Scientist: A tryptophan on one of the target's helices stands out at this site. What protein is it part of, and what sits against it?

Colleague: The target is an endonuclease/exonuclease/phosphatase domain-containing protein from Bagridae catfish, possibly just one domain. The binder is a 79-residue minibinder with three helices. All structures and outcomes here are computed, and none is confirmed by measurement.

Scientist: The target sequence is: MTQFHGAGGSWATVGRRSRRGRRVHRQREKRKGKSVGLRIGTLNVGTMTGKGRELADMMERRKVDILCVQETRWKGSKARSIGAGFKLFYYAVDSKRNGVGVVLKEEFVRNVLEVKRVSDRVMSLKLEFEGVMNVVSGYAPQVGCELEEKERFWSELDEVMESIPTGERW

The starting binder is: SKYRRELLRDAKRVIKTLRKLIRKAEKTKSPQTKISVIRIFMQLHAQFYDELSKVSPEIKRQLDELEAALQEIIREMNQ

Predicted starting complex, target first:
């Protein structure tokens, strides 16, 4: 388990839940219905070259459902299978630096409502799991980066955060 | 001194963003949306804590206070 710190065990999910789905609204069963929470992690991979199988094996072993990845360094704007039934949605401008992505179990791909590739440092997925969940993969610039690059990242992140509703439609 | 000025600028931006995330998590009714916001907060806090907490005692205090505020939100969400 390489990078779930900050996530504090299963904090990224609301406990375990039943996969009976259909009854979710009925029981408010955060606690009662045997819910199965999604396990979401983040990992700076440094490069995706040569690491797809290893990453997929780790996710399977650690029961990670969704993994945000940074520094993929894979040029393009695509979705690729990386083995063991996992699919990577990614974006990078070139193969030398940056790049962000989100890895999902293949069975969850049908739950993807939207993919926003904002930049090679900010990407988000909108998923349907008994409600709309936003998964944001971000790679913040290090202190040594140019001020303009830093400001661009924060502006992009602000925009993504503003697009996430405050919990009421109004 | 130049490096320290850059660290101070980064710290202010990180803290400002973390505060926005706390406010959004407090206002959000949807558990899925709360989780999304908490996730972003924790990724940013973890990425910057070690380096920024050493810049000054005041910055460390603010980062610690923000994490405590997030933990309270998580605690309330799990009740």
């Amino acid at each position: 388990m390489t990078q779930f710190h900050g996530a504090g065990g299963s904090w990224a999910t609301v406990g375990r839940r039943s996969r009976r789905g259909r009854r979710v609204h009925r029981q408010r069963e955060k606690r009662k219905g045997k819910s199965v929470g999604l396990r979401i992690g983040t990992l700076n991979v440094g490069t995706m070259t040569g690491k797809g199988r290893e990453l997929a094996d780790m996710m399977e072993r650690r029961k990670v459902d969704i993994l945000c990845v940074q520094e993929t360094r894979w040029k393009g704007s695509k979705a690729r299978s990386i083995g063991a039934g996992f699919k990577l949605f990614y974006y990078a401008v070139d193969s030398k630096r940056n790049g962000v992505g989100v890895v999902l179990k293949e069975e969850f791909v049908r739950n993807v409502l939207e993919v926003k590739r904002v930049s090679d440092r900010v990407m988000s997925l909108k998923l349907e799991f008994e409600g709309v969940m936003n998964v944001v993969s971000g790679y913040a610039p290090q202190v040594g980066c140019e001020l303009e690059e830093k400001e661009r990242f924060w502006s992009e992140l602000d925009e993504v955060m503003e697009s996430i509703p405050t919990g009421e439609r109004w | 001194s130049k490096y320290r000025r850059e660290l101070l600028r980064d710290a202010k931006r990180v803290i400002k963003t973390l505060r926005k995330l706390i406010r959004k998590a407090e206002k959000t009714k949807s558990p899925q949306t709360k989780i999304s916001v908490i996730r972003i907060f924790m990724q940013l806090h973890a990425q910057f804590y070690d380096e920024l907490s050493k810049v000054s005692p005041e910055i460390k205090r603010q980062l610690d206070e923000l994490e405590a505020a997030l933990q309270e939100i998580i605690r309330e969400m799990n009740q």

What does the first step, K20V, do?

Colleague: Binder Lys20, on helix 1, forms a salt bridge with target Asp158, a turn along from that tryptophan, Trp154. The substitution is computed to be favorable and is carried forward. Val20 rests against target Met161, and the pose shifts: binder Gln32 and Gln43 gain backbone hydrogen bonds to the target, while Lys24 and Lys29 lose some. Nonpolar contact may be worth more than an exposed salt bridge, though the shift could also contribute.

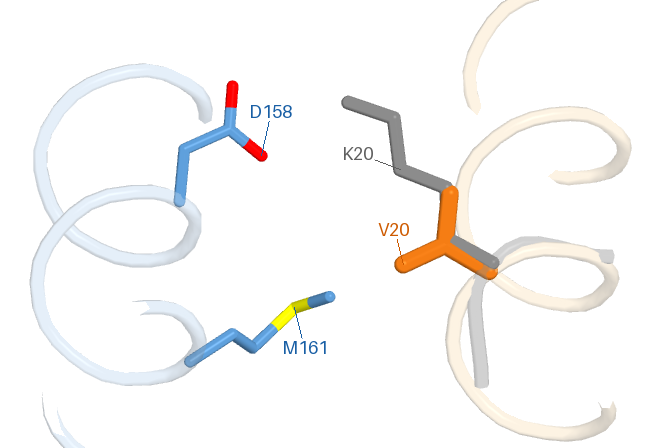
K20V is shown with target Asp158 and Met161, with the old side chain gray, the new one orange and target residues blue. Each close-up shows one of several predicted models, with close polar atoms joined by dashes; the description keeps to bonds found in a majority of the models.

Scientist: What about Q43R together with L44F, on helix 2?

Colleague: Binder Gln43 lies against target Thr42 and hydrogen-bonds to the backbone of Val136 and Gly138. Binder Leu44 contacts target Trp154 and Leu157. The pair is a far poorer predicted binder than the best design so far and is dropped. No reliable pose emerges. Two larger side chains may overcrowd the interface, but neither can be blamed individually.

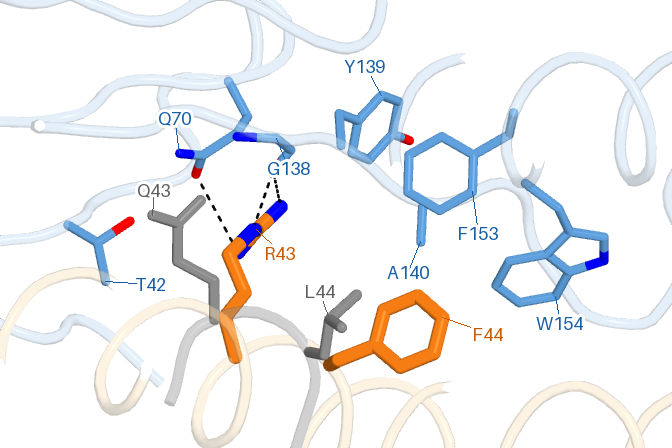
Q43R and L44F are shown with target residues including Thr42, Gly138, Phe153 and Trp154.

Scientist: And V20R?

Colleague: Binder Val20 leans on target Met161. Arginine there underperforms in silico, so valine stays. Arg20 keeps the Met161 contact and forms salt bridges with target Asp158 and Glu162, but the pose moves, and binder Gln32 loses contact with target Gly131 and Val132. The salt bridges apparently fail to compensate, perhaps because water already solvates these charges well.

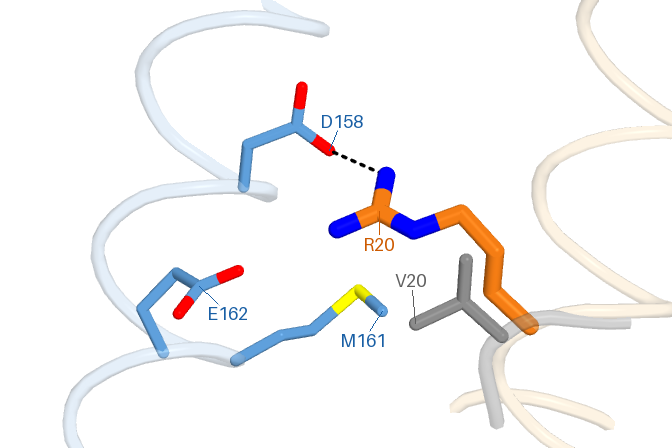
V20R is shown with target Asp158, Met161 and Glu162.

Scientist: What happens with I74P, on helix 3?

Colleague: Binder Ile74 has no consistent contact with the target at this stage. The substitution is computed to be strongly unfavorable and is discarded. Proline makes no consistent contact either, yet the pose changes, binder Val20 leaves target Met161, and binder Gln32 loses its hydrogen bond to the target's Glu130 backbone. Proline lacks the amide hydrogen a helix needs, so it probably distorts the binder's fold.

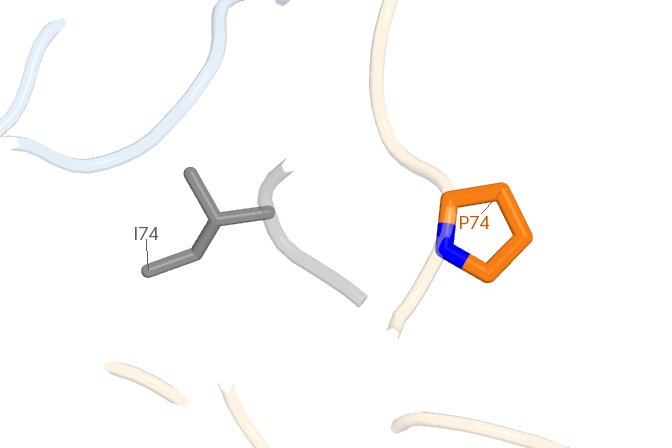
I74P is shown with the old binder laid onto the new pose, and no target residue is near enough to be drawn.

Scientist: How does I35E fare?

Colleague: Binder Ile35, on helix 2, sits against target Met133. Glutamate underperforms badly in silico and is not kept. It contacts target Met1 instead, in a shifted pose that costs the binder its Val20 contact with Met161 and its Gln43 hydrogen bond to Val136. A carboxylate is probably a poor match for this nonpolar spot.

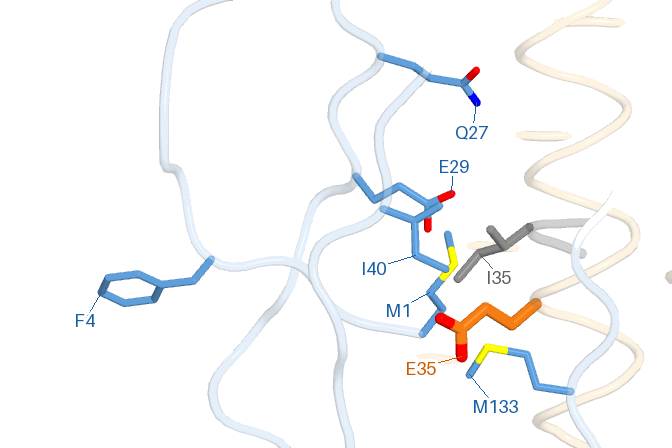
I35E is shown with target residues including Met1, Phe4, Ile40 and Met133.

Scientist: What about V37F, on the same helix?

Colleague: Binder Val37 only grazes target Ile164. This variant is a better predicted binder and becomes the best design so far. With some adjustment of the pose, Phe37 settles against target Ile164 and Thr166. The ring seems to fill space that valine is too short to reach.

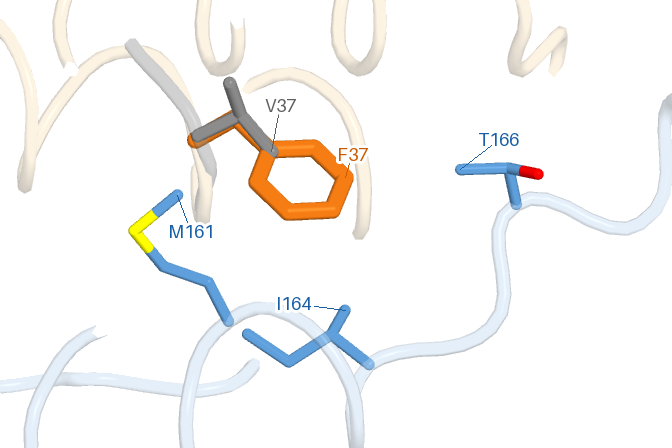
V37F is shown with target Met161, Ile164 and Thr166.

Scientist: What does reversing a charge with K27E do?

Colleague: Binder Lys27, near the end of helix 1, makes only slight contact with target Glu168. The substitution is computed to be roughly neutral, and lysine stays. Glu27 just brushes target Thr166 and Glu168. The pose shifts, and binder Thr28 loses a hydrogen bond to the Thr166 backbone. Charge seems to matter little at this edge.

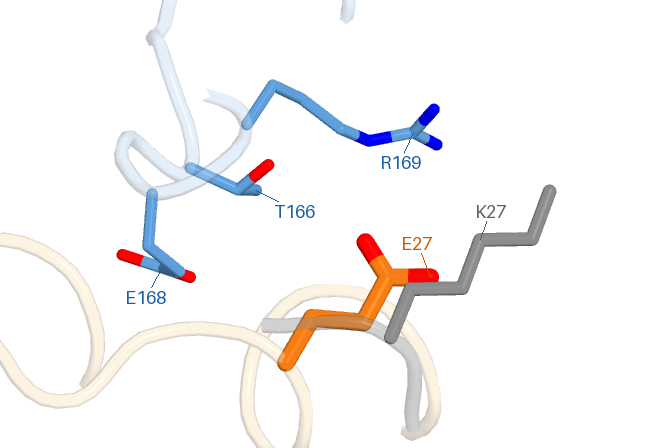
K27E is shown with target Thr166, Glu168 and Arg169.

Scientist: And Q43T?

Colleague: Binder Gln43 now contacts target Thr42 and Cys68, and still hydrogen-bonds to the backbone of Val136 and Gly138. The result is a poorer predicted binder, so it is set aside. The pose shifts, and Thr43 hardly reaches target Thr42 and Gly138. In these surroundings, the shorter side chain probably gives up glutamine's hydrogen bonds with little in return.

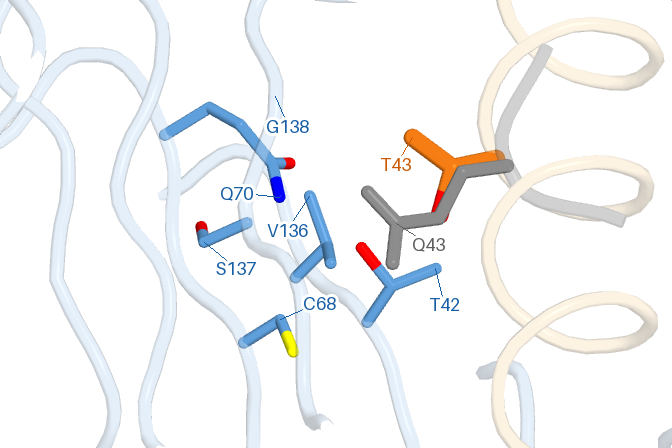
Q43T is shown with target residues including Thr42, Cys68, Val136 and Gly138.

Scientist: How about R13K with K27F?

Colleague: Binder Arg13, on helix 1, lies against target Trp154 and forms a salt bridge with Asp158, while binder Lys27 skims target Glu168. The pair performs about equally to the best design so far in silico and is not adopted. Lys13 preserves arginine's interactions, and Phe27 only grazes target Thr166, so the interface changes little.

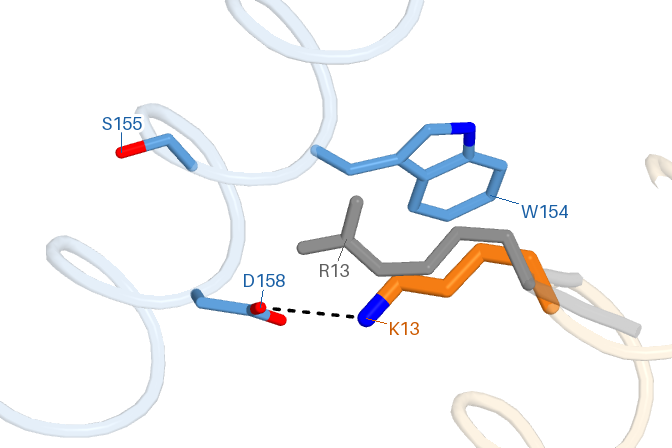
R13K is shown with target Trp154, Ser155 and Asp158.

Scientist: What does V20R do now that binder Phe37 is present?

Colleague: Binder Val20 still rests on target Met161. This time predicted binding is about unchanged, and valine remains. Arg20 again touches Met161 and pairs with target Asp158 and Glu162, but without the earlier shift in pose. Phe37 may steady the binder. In neither setting do the added salt bridges bring a predicted gain.

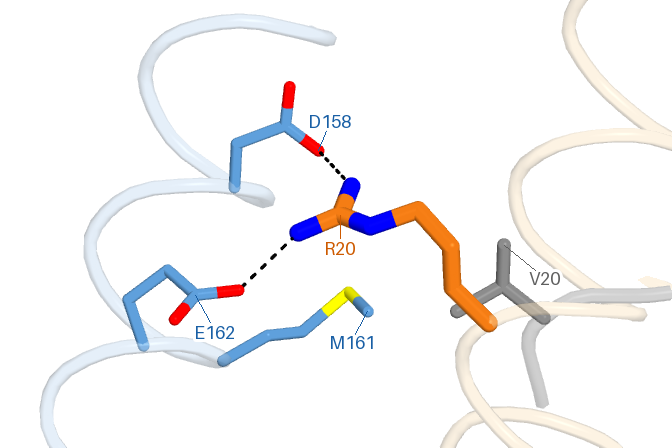
V20R is shown with target Asp158, Met161 and Glu162.

Scientist: What if R39L is combined with Q43T?

Colleague: Binder Arg39 lies against target Ile40, and binder Gln43, a helical turn away, has its contacts with target Thr42, Cys68, Val136 and Gly138. The combination outperforms the best design so far in silico, and both substitutions are carried forward. Leu39 touches target Ile40 and Cys68. Thr43 hydrogen-bonds to target Thr42 and fits against Gly138, and binder Met42 gains contact with target Ser10, Trp11 and Ile40.

Since Q43T alone is computed to be unfavorable, Leu39 makes the difference when threonine is present, perhaps by letting helix 2 seat more snugly on the target's strands. R39L is not tried alone, so whether threonine adds anything is unknown.

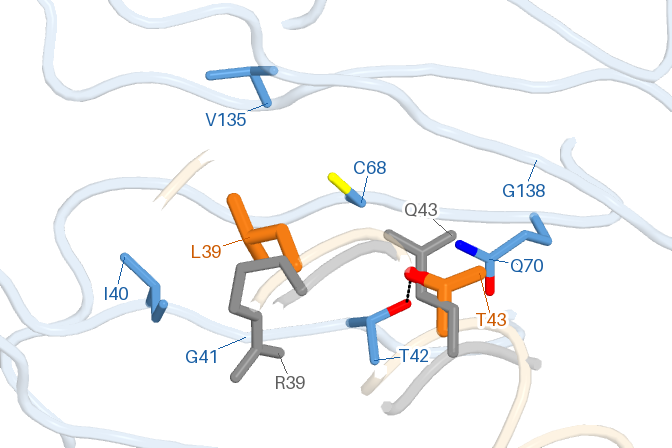
R39L and Q43T are shown with target residues including Ile40, Thr42, Cys68 and Gly138.

Scientist: And R13K by itself?

Colleague: Binder Arg13 still touches target Trp154 and pairs with Asp158. The step is computed to be about neutral, so arginine is retained. Lys13 plays the same role, and new contacts from binder Gln32 to target Phe129 and binder Leu39 to target Val135 make no evident difference. Either long, positively charged side chain seems to serve.

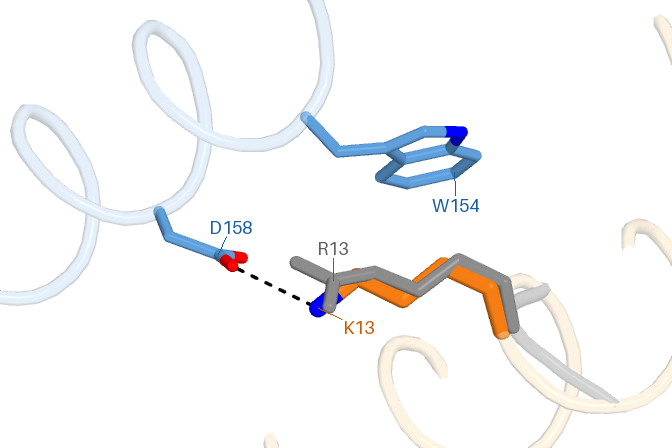
R13K is shown with target Trp154 and Asp158.

Scientist: What comes of E51Y?

Colleague: Binder Glu51, on helix 2, has marginal contact with target Val143. The variant is neither a better nor a poorer predicted binder, and it is left behind. Tyr51 does rest on Val143, but a contact at the rim may bury too little surface to matter.

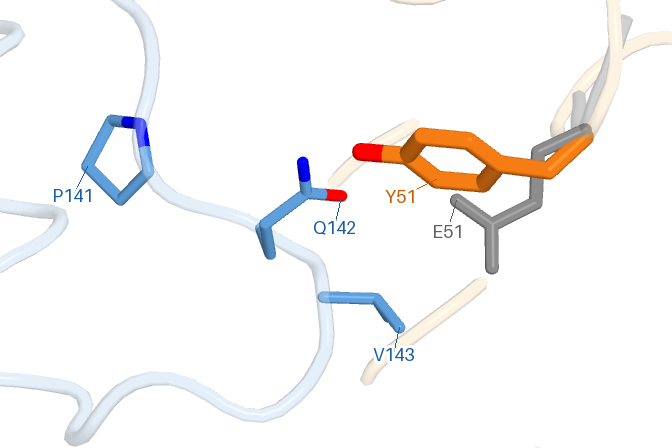
E51Y is shown with target Pro141, Gln142 and Val143.

Scientist: What about L39Y with I40D?

Colleague: Binder Leu39 contacts target Ile40 and Cys68, and the binder's own Ile40 contacts target Val136 and Leu157. The pair is computed to be highly unfavorable and is rejected. No dependable pose is found. Aspartate would put a charge among nonpolar side chains, and tyrosine may be too bulky, but their effects cannot be separated.

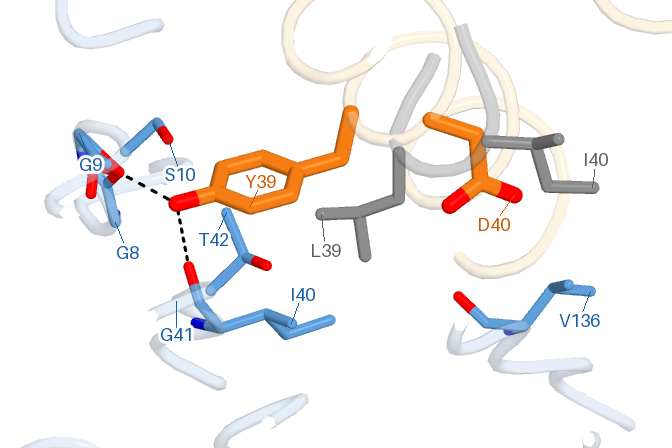
L39Y and I40D are shown with target residues including Ile40, Thr42 and Val136.

Scientist: And A46I?

Colleague: Binder Ala46, on helix 2, lightly touches target Gly8 and Ser10. Isoleucine comes out about level in silico, so alanine stays. Ile46 makes fuller contact with Ser10, though that small polar residue probably offers it little.

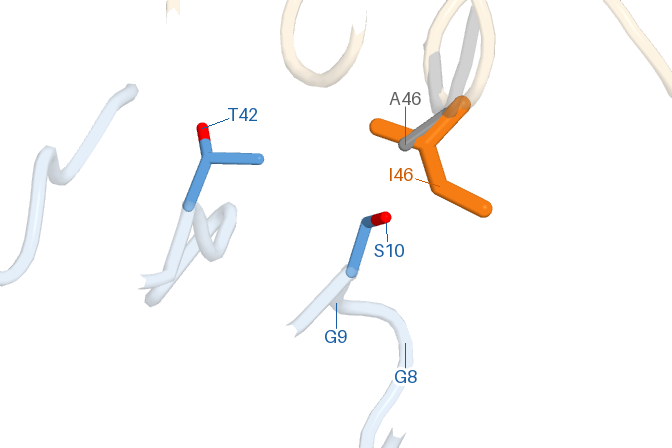
A46I is shown with target Gly8, Gly9, Ser10 and Thr42.

Scientist: Which design is best overall?

Colleague: The one with K20V, V37F, R39L and Q43T. It is a far better predicted binder than the start, and its interface is modelled with confidence. Its sequence is: SKYRRELLRDAKRVIKTLRVLIRKAEKTKSPQTKISFILIFMTLHAQFYDELSKVSPEIKRQLDELEAALQEIIREMNQ

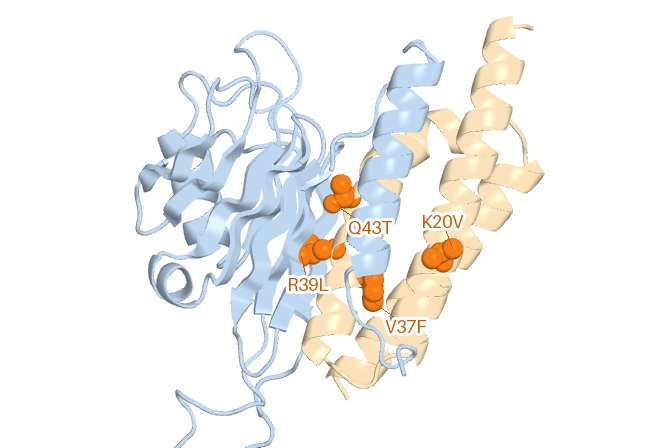
The whole final complex is shown with the target pale blue, the binder pale orange and the side chains that differ from the start as orange spheres.

Scientist: So what does this target want from a binder?

Colleague: The predictions favor a largely nonpolar interface. Binder Val14, Thr17, Leu44 and Phe48 gather around target Trp154, while Val20 and Leu21 cover target Met161. Along helix 2, they favor a nonpolar residue at 35 against target Met133, a large ring at 37 against Ile164 and Thr166, and aliphatic residues at 39 and 40 against the target's strands. Threonine at 43 is favored only alongside Leu39.

Polar binder residues complete the modelled interface. Gln32, Ser36 and Gln47 hydrogen-bond to the target's backbone, Asp10 pairs with target Lys150, and arginine or lysine at 13 pairs with target Asp158. Many of these positions are never varied, so their roles rest on the structure alone.

The predictions give no reward for extra salt bridges at binder position 20 or for the changes tried at 27, 46 and 51. They argue against a negative charge at 35, proline within helix 3, arginine at 43 combined with phenylalanine at 44, and tyrosine at 39 combined with aspartate at 40.